Reading mutations at a nanobody interface with an eL8/eL30 family protein

The target is a ribosomal protein eL8/eL30/eS12/Gadd45 domain-containing protein: MNLLGLATRARKTVSGTELVIGEIKKGKLKCIIIASDLAENSHKEVLAALNDRPIPVVDAFSADEISQAVGKRRKVLALTDQGFAKALLAKIKEGV

The starting binder is a nanobody of 122 residues: EVQLLESGGGEVQPGGSLRLSCAASGSTLSRYYTSWYRQAPGKQREWVSTINRGGTTVWAESVKGRFTISRDNAKNTLYLQMSSLRAEDTAVYYCARADTRGVIIIGGPEYWGQGTLVTVKP

In silico complex, binder last:
């Protein structure tokens, strides 16, 4: 299943580290995805920006998988829709 | 079952240092986000610091520059090195492991230990 691609086509995503961090303060993000294979600086920046906000952070996808979903090179993606966010988290939890 | 056991708490003077340890059994910590939280008397539990699966660390502003989280994968143990301690750091400190591999919700569902008390004397 390509939930990230579906969410992107539905215009329910924000992509790019700077834009995602800026949106954290606005309270619209339901889930943040950080690339598993390239993420040290992005992890630090995103986690620091959360500042007690309980937005789930997921590192289960490679930069290639994120980039394919949004159609350009990205290592950080966020979902703005609760339905997509819940579906994604449920799928990852099954993989435990 | 996952069990987390904190140790290393105690009484310390302002400006002092302590190193907290959290030994885990029933789970490999390095596959999950792991964190320290604290709860001062009469207050809500507060997030302190998190280390991800790859070793990247992040911390609350209140402890920036004073506390360092680390993990020893061979010993399956999480640490919190505390320095420049202040009276406001007095709390029970808890280690926690995220409930799901590859996902962290700070303050969300996690496995917690029983805690270790740190008292910074005024």
């Amino acid at each position: 299943m390509n939930l990230l691609g579906l969410a992107t086509r539905a215009r329910k995503t924000v992509s790019g580290t700077e834009l995602v961090i800026g949106e954290i303060k606005k309270g619209k993000l339901k889930c943040i995805i950080i690339a598993s294979d390239l993420a040290e600086n992005s992890h630090k920046e995103v986690l620091a920006a959360l500042n007690d906000r309980p937005i789930p952070v997921v590192d289960a996808f490679s930069a290639d998988e994120i980039s394919q979903a949004v159609g350009k090179r990205r290592k950080v993606l966020a979902l703005t829709d609760q339905g997509f966010a819940k579906a994604l988290l449920a799928k990852i939890k099954e993989g435990v | 079952e996952v069990q987390l056991l904190e140790s290393g708490g105690g009484e310390v003077q302002p400006g002092g240092s302590l190193r907290l340890s959290c030994a885990a059994s029933g789970s490999t910590l390095s596959r999950y986000y792991t964190s320290w939280y604290r709860q001062a008397p009469g207050k809500q539990r507060e997030w302190v610091s998190t280390i991800n699966r790859g070793g990247t660390t992040v911390w609350a502003e209140s402890v920036k520059g004073r506390f360092t989280i680390s993990r020893d994968n061979a010993k399956n143990t999480l640490y919190l090195q505390m320095s420049s301690l202040r009276a406001e750091d007095t709390a029970v400190y808890y280690c926690a492991r995220a409930d799901t591999r590859g996902v962290i919700i700070i303050g969300g569902p996690e496995y917690w230990g029983q805690g270790t008390l740190v008292t910074v004397k005024p």

The target site includes a helix carrying E40, H43, K44, L47 and L50, a loop running from D52 to A60, and a helical patch at L89, I92 and K93. Numbering is sequential along each chain and follows no antibody scheme. Every structure and every effect on binding here is computed, and none is measured. Each trial is compared with the reference, the best design so far.

Does I to L at position 105, in CDR3, weaken the interaction with the target? No, the predicted interaction is essentially unaffected. Isoleucine rests on target P54 and P56, and leucine keeps both while adding I55. The two similar side chains seem to suit this loop equally, and the starting design remains the reference.

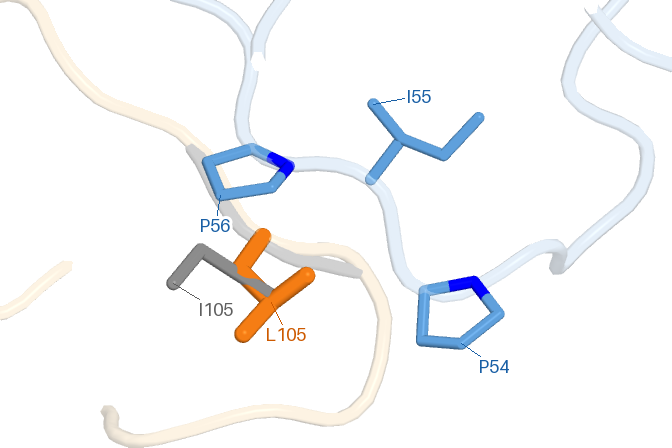
I to L at position 105, with the old side chain in gray, the new one in orange and target P54, I55 and P56 in blue. Only one of the repeated predictions is pictured each time, with dashes for its possible hydrogen bonds; only those that persist from model to model count as bonds in the text.

How would you classify Y to M at position 32, R to Y at position 53 and T to M at position 100 together: affinity-enhancing, affinity-reducing or neutral? Strongly affinity-reducing, by prediction. In the reference, binder R53 in CDR2 forms a salt bridge with target D59 and hydrogen bonds to its backbone. Y32 in CDR1 has no lasting contact, and T100 in CDR3 only grazes the target. The variant cannot be placed reliably, so it is dropped with no single mutation to blame.

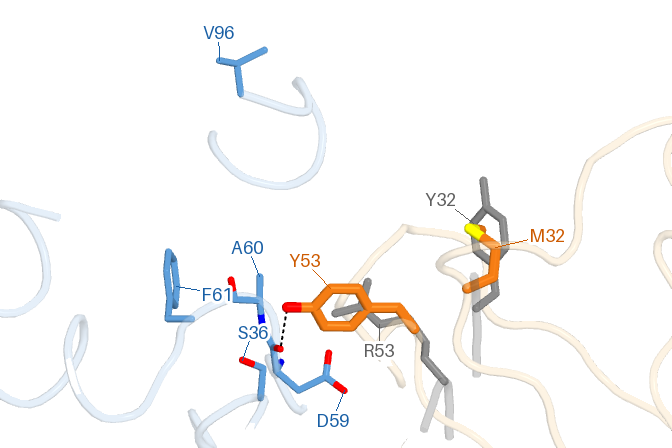
R to Y at position 53 and Y to M at position 32, with target S36, D59, A60, F61 and V96.

Could W in place of I at position 104 give the binder a tighter hold? Yes, the modelled hold is tighter. This CDR3 residue pairs with target V57 through a backbone hydrogen bond. Tryptophan keeps the bond and also lies against target L47, L50 and V57, so its broad ring probably buries more hydrophobic surface. Binder T57 and W59 gain contacts with target K44 too. This variant becomes the reference.

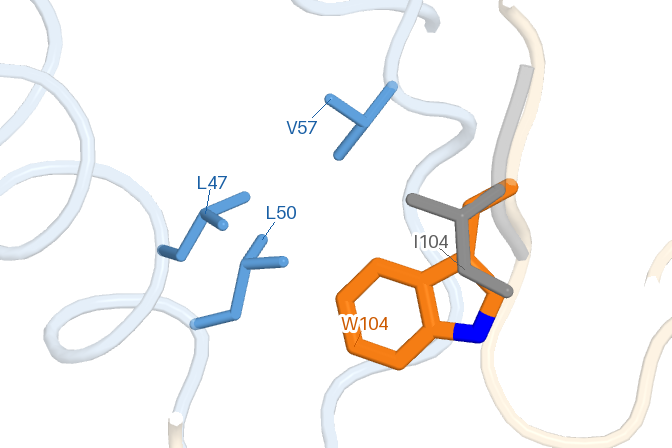
I to W at position 104, with target L47, L50 and V57.

Does W to Y at position 59, in CDR2, weaken the interaction? No, computed binding is about the same. Tyrosine gives up the tryptophan's contact with target K44, and binder T57 loses its hydrogen bonds to that lysine. These contacts appear dispensable here. The reference keeps W59.

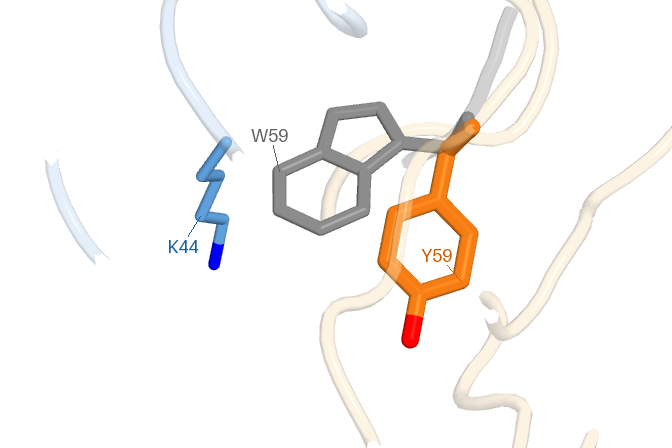
W to Y at position 59, with target K44.

Is affinity enhanced, reduced or unchanged when W to Y at position 59 comes with V to F at position 103 and W to I at position 104? Predicted affinity is greatly reduced, and no dependable binding arrangement emerges. The first mutation is neutral alone, and the last undoes the earlier gain. Binder V103 sits against target L89 and I92, where phenylalanine may be too bulky, though this trial does not isolate it. The reference stands.

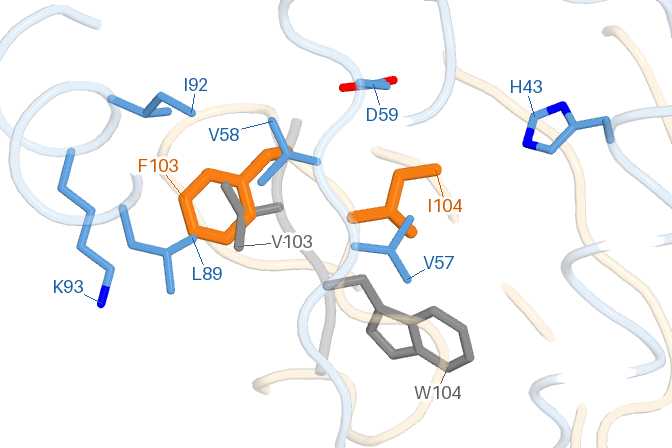
V to F at position 103 and W to I at position 104, with target H43, V57, V58, D59, L89, I92 and K93.

Could R to G at position 53 tighten the hold? No, the predicted hold stays similar. Glycine loses the salt bridge to target D59, while binder W59 and W104 lose touch with target K44 and L50 respectively. The contacts do not explain why this costs so little, although salt bridges exposed to water often contribute only modestly. The reference retains its arginine.

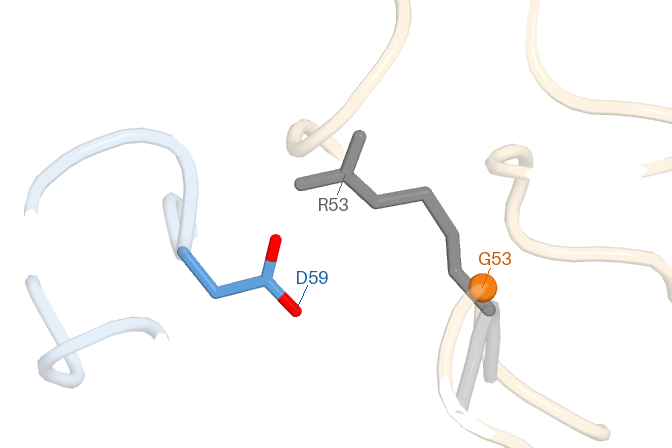
R to G at position 53, with target D59.

Does combining T to V at position 56, G to A at position 102 and I to E at position 105 weaken the interaction? No, it is predicted to tighten. In CDR2, T56 touches only target K44, whereas valine also reaches E40 and H43. In CDR3, A102 keeps glycine's backbone hydrogen bond to target D59 and adds packing against D59 and A60. Binder E105 still lies on target P54 and P56, while W104 loses target L47. A closer fit at 56 or 102 is a plausible cause, and all three mutations enter the reference.

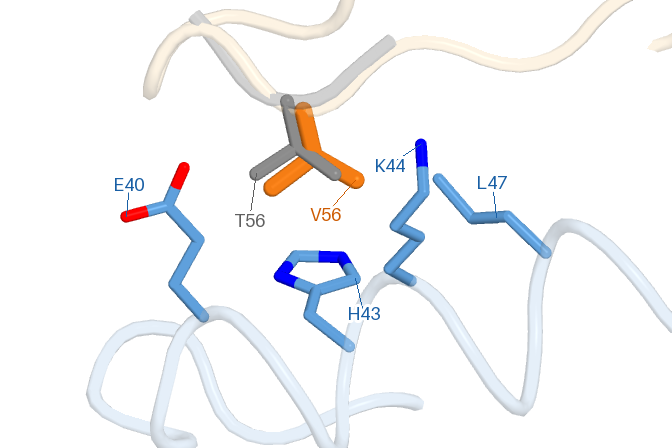
T to V at position 56, with target E40, H43, K44 and L47.

Would you call V to D at position 103 enhancing, reducing or neutral? It sharply reduces computed affinity. Valine meets the hydrophobic target residues L89 and I92, but the aspartate variant finds no convincing placement. Burying a charge against those side chains is probably costly, and the reference keeps V103.

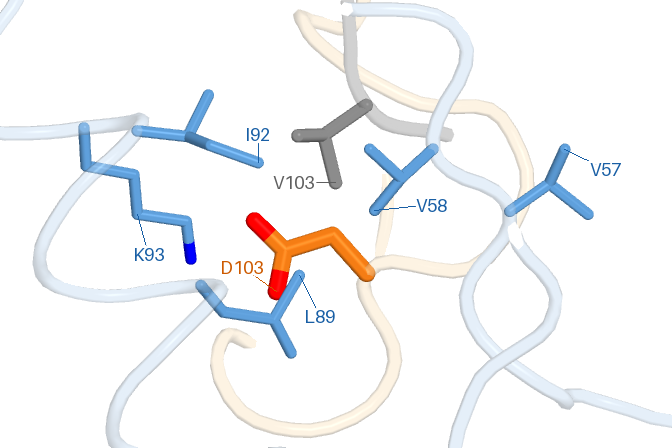
V to D at position 103, laid onto the earlier design's pose, with target V57, V58, L89, I92 and K93.

Could N to S at position 52, in CDR2, give a firmer grip? Yes, a firmer grip is predicted. Asparagine hydrogen bonds to target H43, whereas serine hardly reaches it. Binder Y33 now regains a bond to H43 that it has in the starting design, so the smaller residue may leave the histidine free for a better partner. S52 joins the reference.

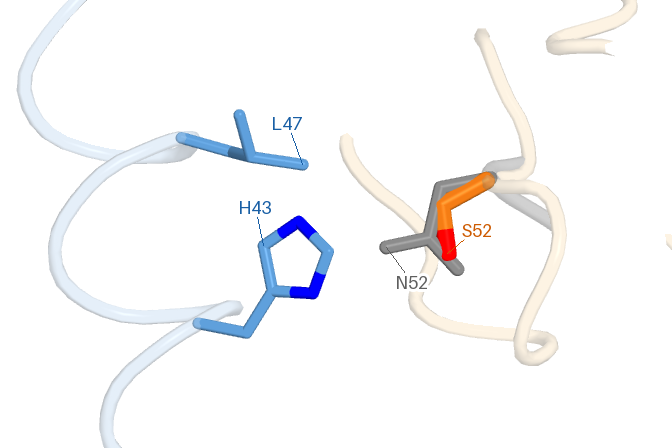
N to S at position 52, with target H43 and L47.

Do R to H at position 53, T to K at position 57 and T to D at position 100 together weaken the interaction? Yes, they weaken the modelled interaction. Histidine hydrogen bonds to target D59 but lacks the salt bridge. Binder K57 loses threonine's bonds to target K44, possibly through charge repulsion, and D100 only brushes target K93, where threonine packs. Binder V56, W59 and A102 also shed contacts. The cost cannot be divided among the mutations, and none is kept.

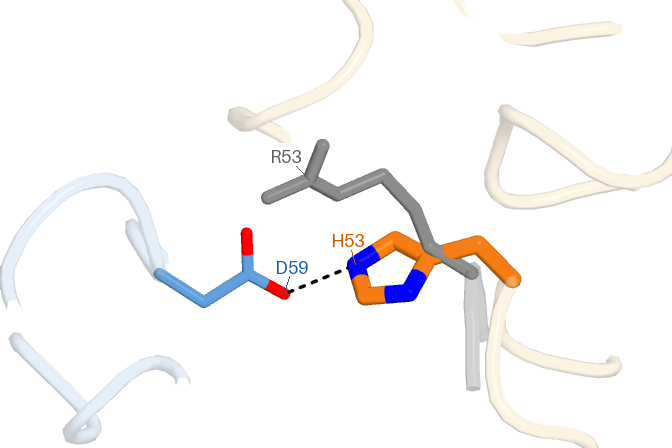
R to H at position 53, with target D59.

Is E to I at position 105 affinity-enhancing, affinity-reducing or neutral? Neutral, in the prediction. Isoleucine touches target P54 and P56 as glutamate does, missing only I55. This suggests that the earlier three-mutation gain owes more to position 56, position 102 or both. E105 stays in the reference.

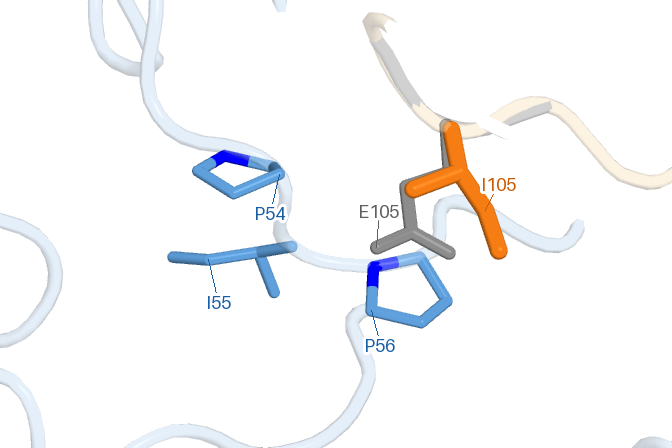
E to I at position 105, with target P54, I55 and P56.

Could V to H at position 56, A to M at position 102 and I to N at position 106 secure a tighter hold? No, the expected hold is far looser, with no trustworthy bound structure. Binder V56 and A102 already fit against the target's helix and loop, so larger residues may crowd them. I106 in CDR3 touches target D52, and its replacement could also contribute. The reference is unchanged.

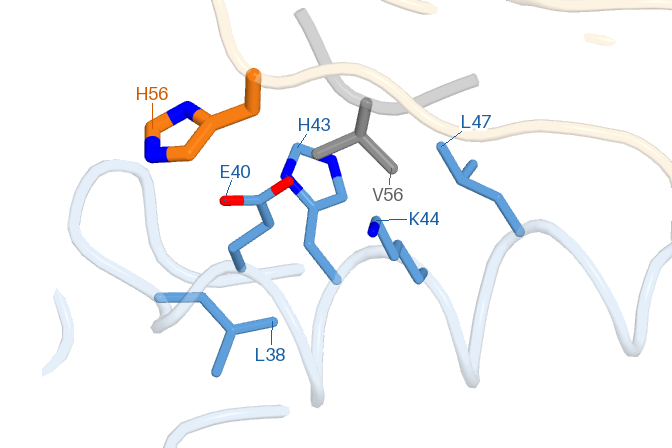
V to H at position 56, with target L38, E40, H43, K44 and L47.

Does Y to R at position 33, in CDR1, weaken the interaction? Yes, predicted binding is much weaker, and the binder's placement becomes uncertain. Tyrosine hydrogen bonds to both target H43 and D59 and lies against D59. Arginine offers that aspartate an opposite charge, but apparently cannot reproduce the geometry of the ring and its hydroxyl. Y33 stays.

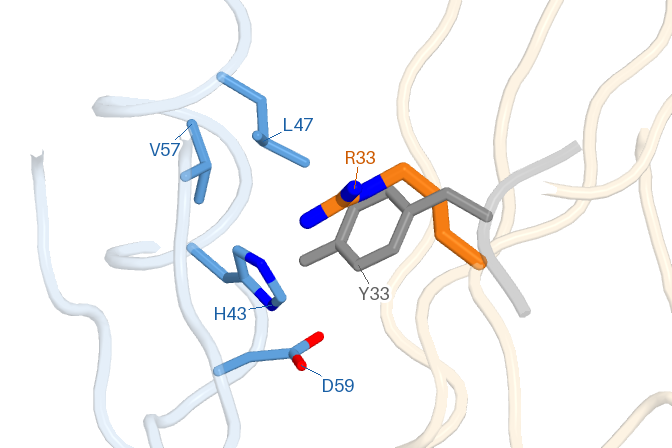
Y to R at position 33, with target H43, L47, V57 and D59.

Which class fits I to V at position 106: enhancing, reducing or neutral? The computed effect on affinity is neutral. Both side chains touch target D52, so the extra carbon seems unnecessary. Elsewhere, framework residue W47 picks up target N51 and binder W104 loses target L50. The reference keeps I106.

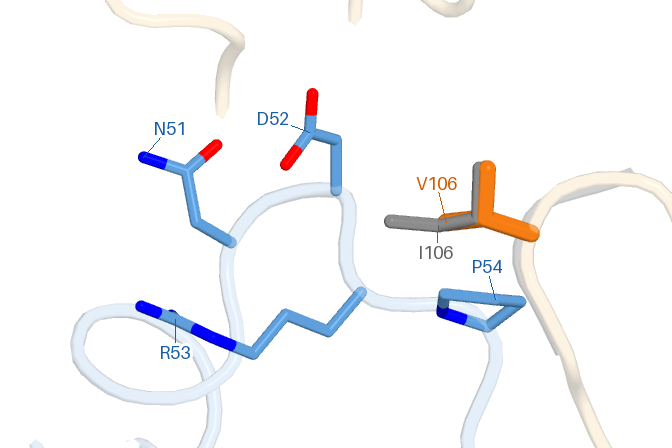
I to V at position 106, with target N51, D52, R53 and P54.

Could G to I at position 54, in CDR2, strengthen the hold? No, the modelled hold is much the same. Glycine only skims target E40, while isoleucine settles against H43. Binder V56 and I106 gain target L47 and P54 respectively, but T57 and W59 each lose a contact with target K44. Added packing does not guarantee a gain, and G54 remains.

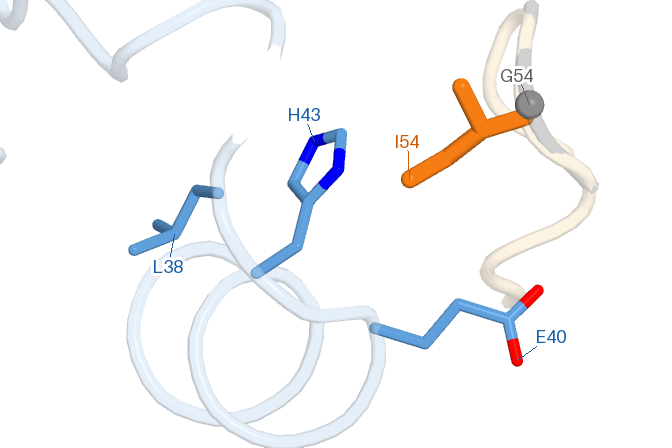
G to I at position 54, with target L38, E40 and H43.

Does V to W at position 56 weaken the interaction? Yes, the prediction is for weaker binding. Tryptophan still touches target E40, H43 and K44 and adds a hydrogen bond to H43. However, binder Y33 loses its own bond to H43, and T57 loses its bonds to K44. The large ring probably disturbs its neighbors, so V56 is retained.

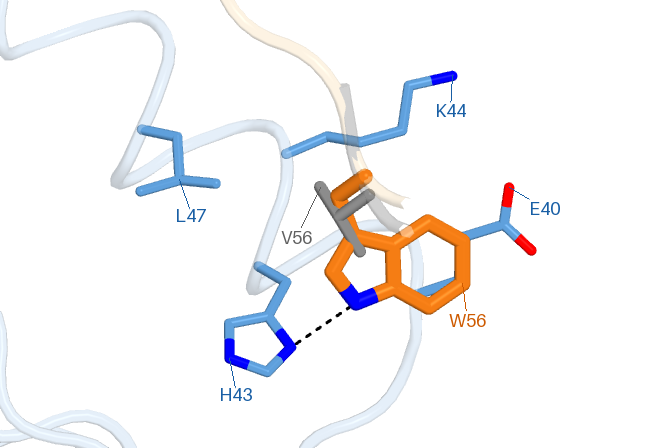
V to W at position 56, with target E40, H43, K44 and L47.

The best design carries N to S at position 52, T to V at position 56, G to A at position 102, I to W at position 104 and I to E at position 105. Its interface is modelled with confidence, and it is predicted to bind far better than the start.

Its sequence is: EVQLLESGGGEVQPGGSLRLSCAASGSTLSRYYTSWYRQAPGKQREWVSTISRGGVTVWAESVKGRFTISRDNAKNTLYLQMSSLRAEDTAVYYCARADTRAVWEIGGPEYWGQGTLVTVKP

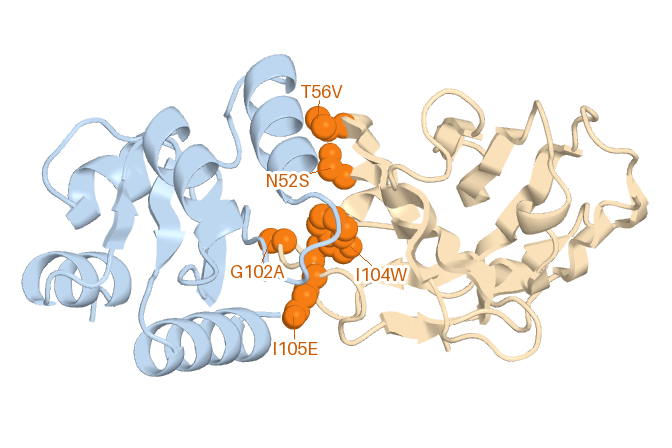
The whole final complex, with the target in pale blue, the binder in pale orange and side chains that differ from the start as orange spheres.

Against this target, the predictions favor a CDR3 whose backbone pairs with target D59 and V57 through positions 102 and 104. They favor a compact hydrophobic residue at 103, facing target L89 and I92, and tryptophan at 104, on the hydrophobic surface around target V57. They also favor tyrosine at 33 linking target H43 and D59, with a small serine nearby at 52. Valine at 56 and alanine at 102 are supported together, though their separate shares are unknown.

Binder positions 53, 54, 59, 105 and 106 tolerate the single mutations tried. The predictions argue against aspartate at 103, arginine at 33 and tryptophan at 56. They also caution against bulky residues at 102 and 103, with less certainty because those appear only alongside other mutations.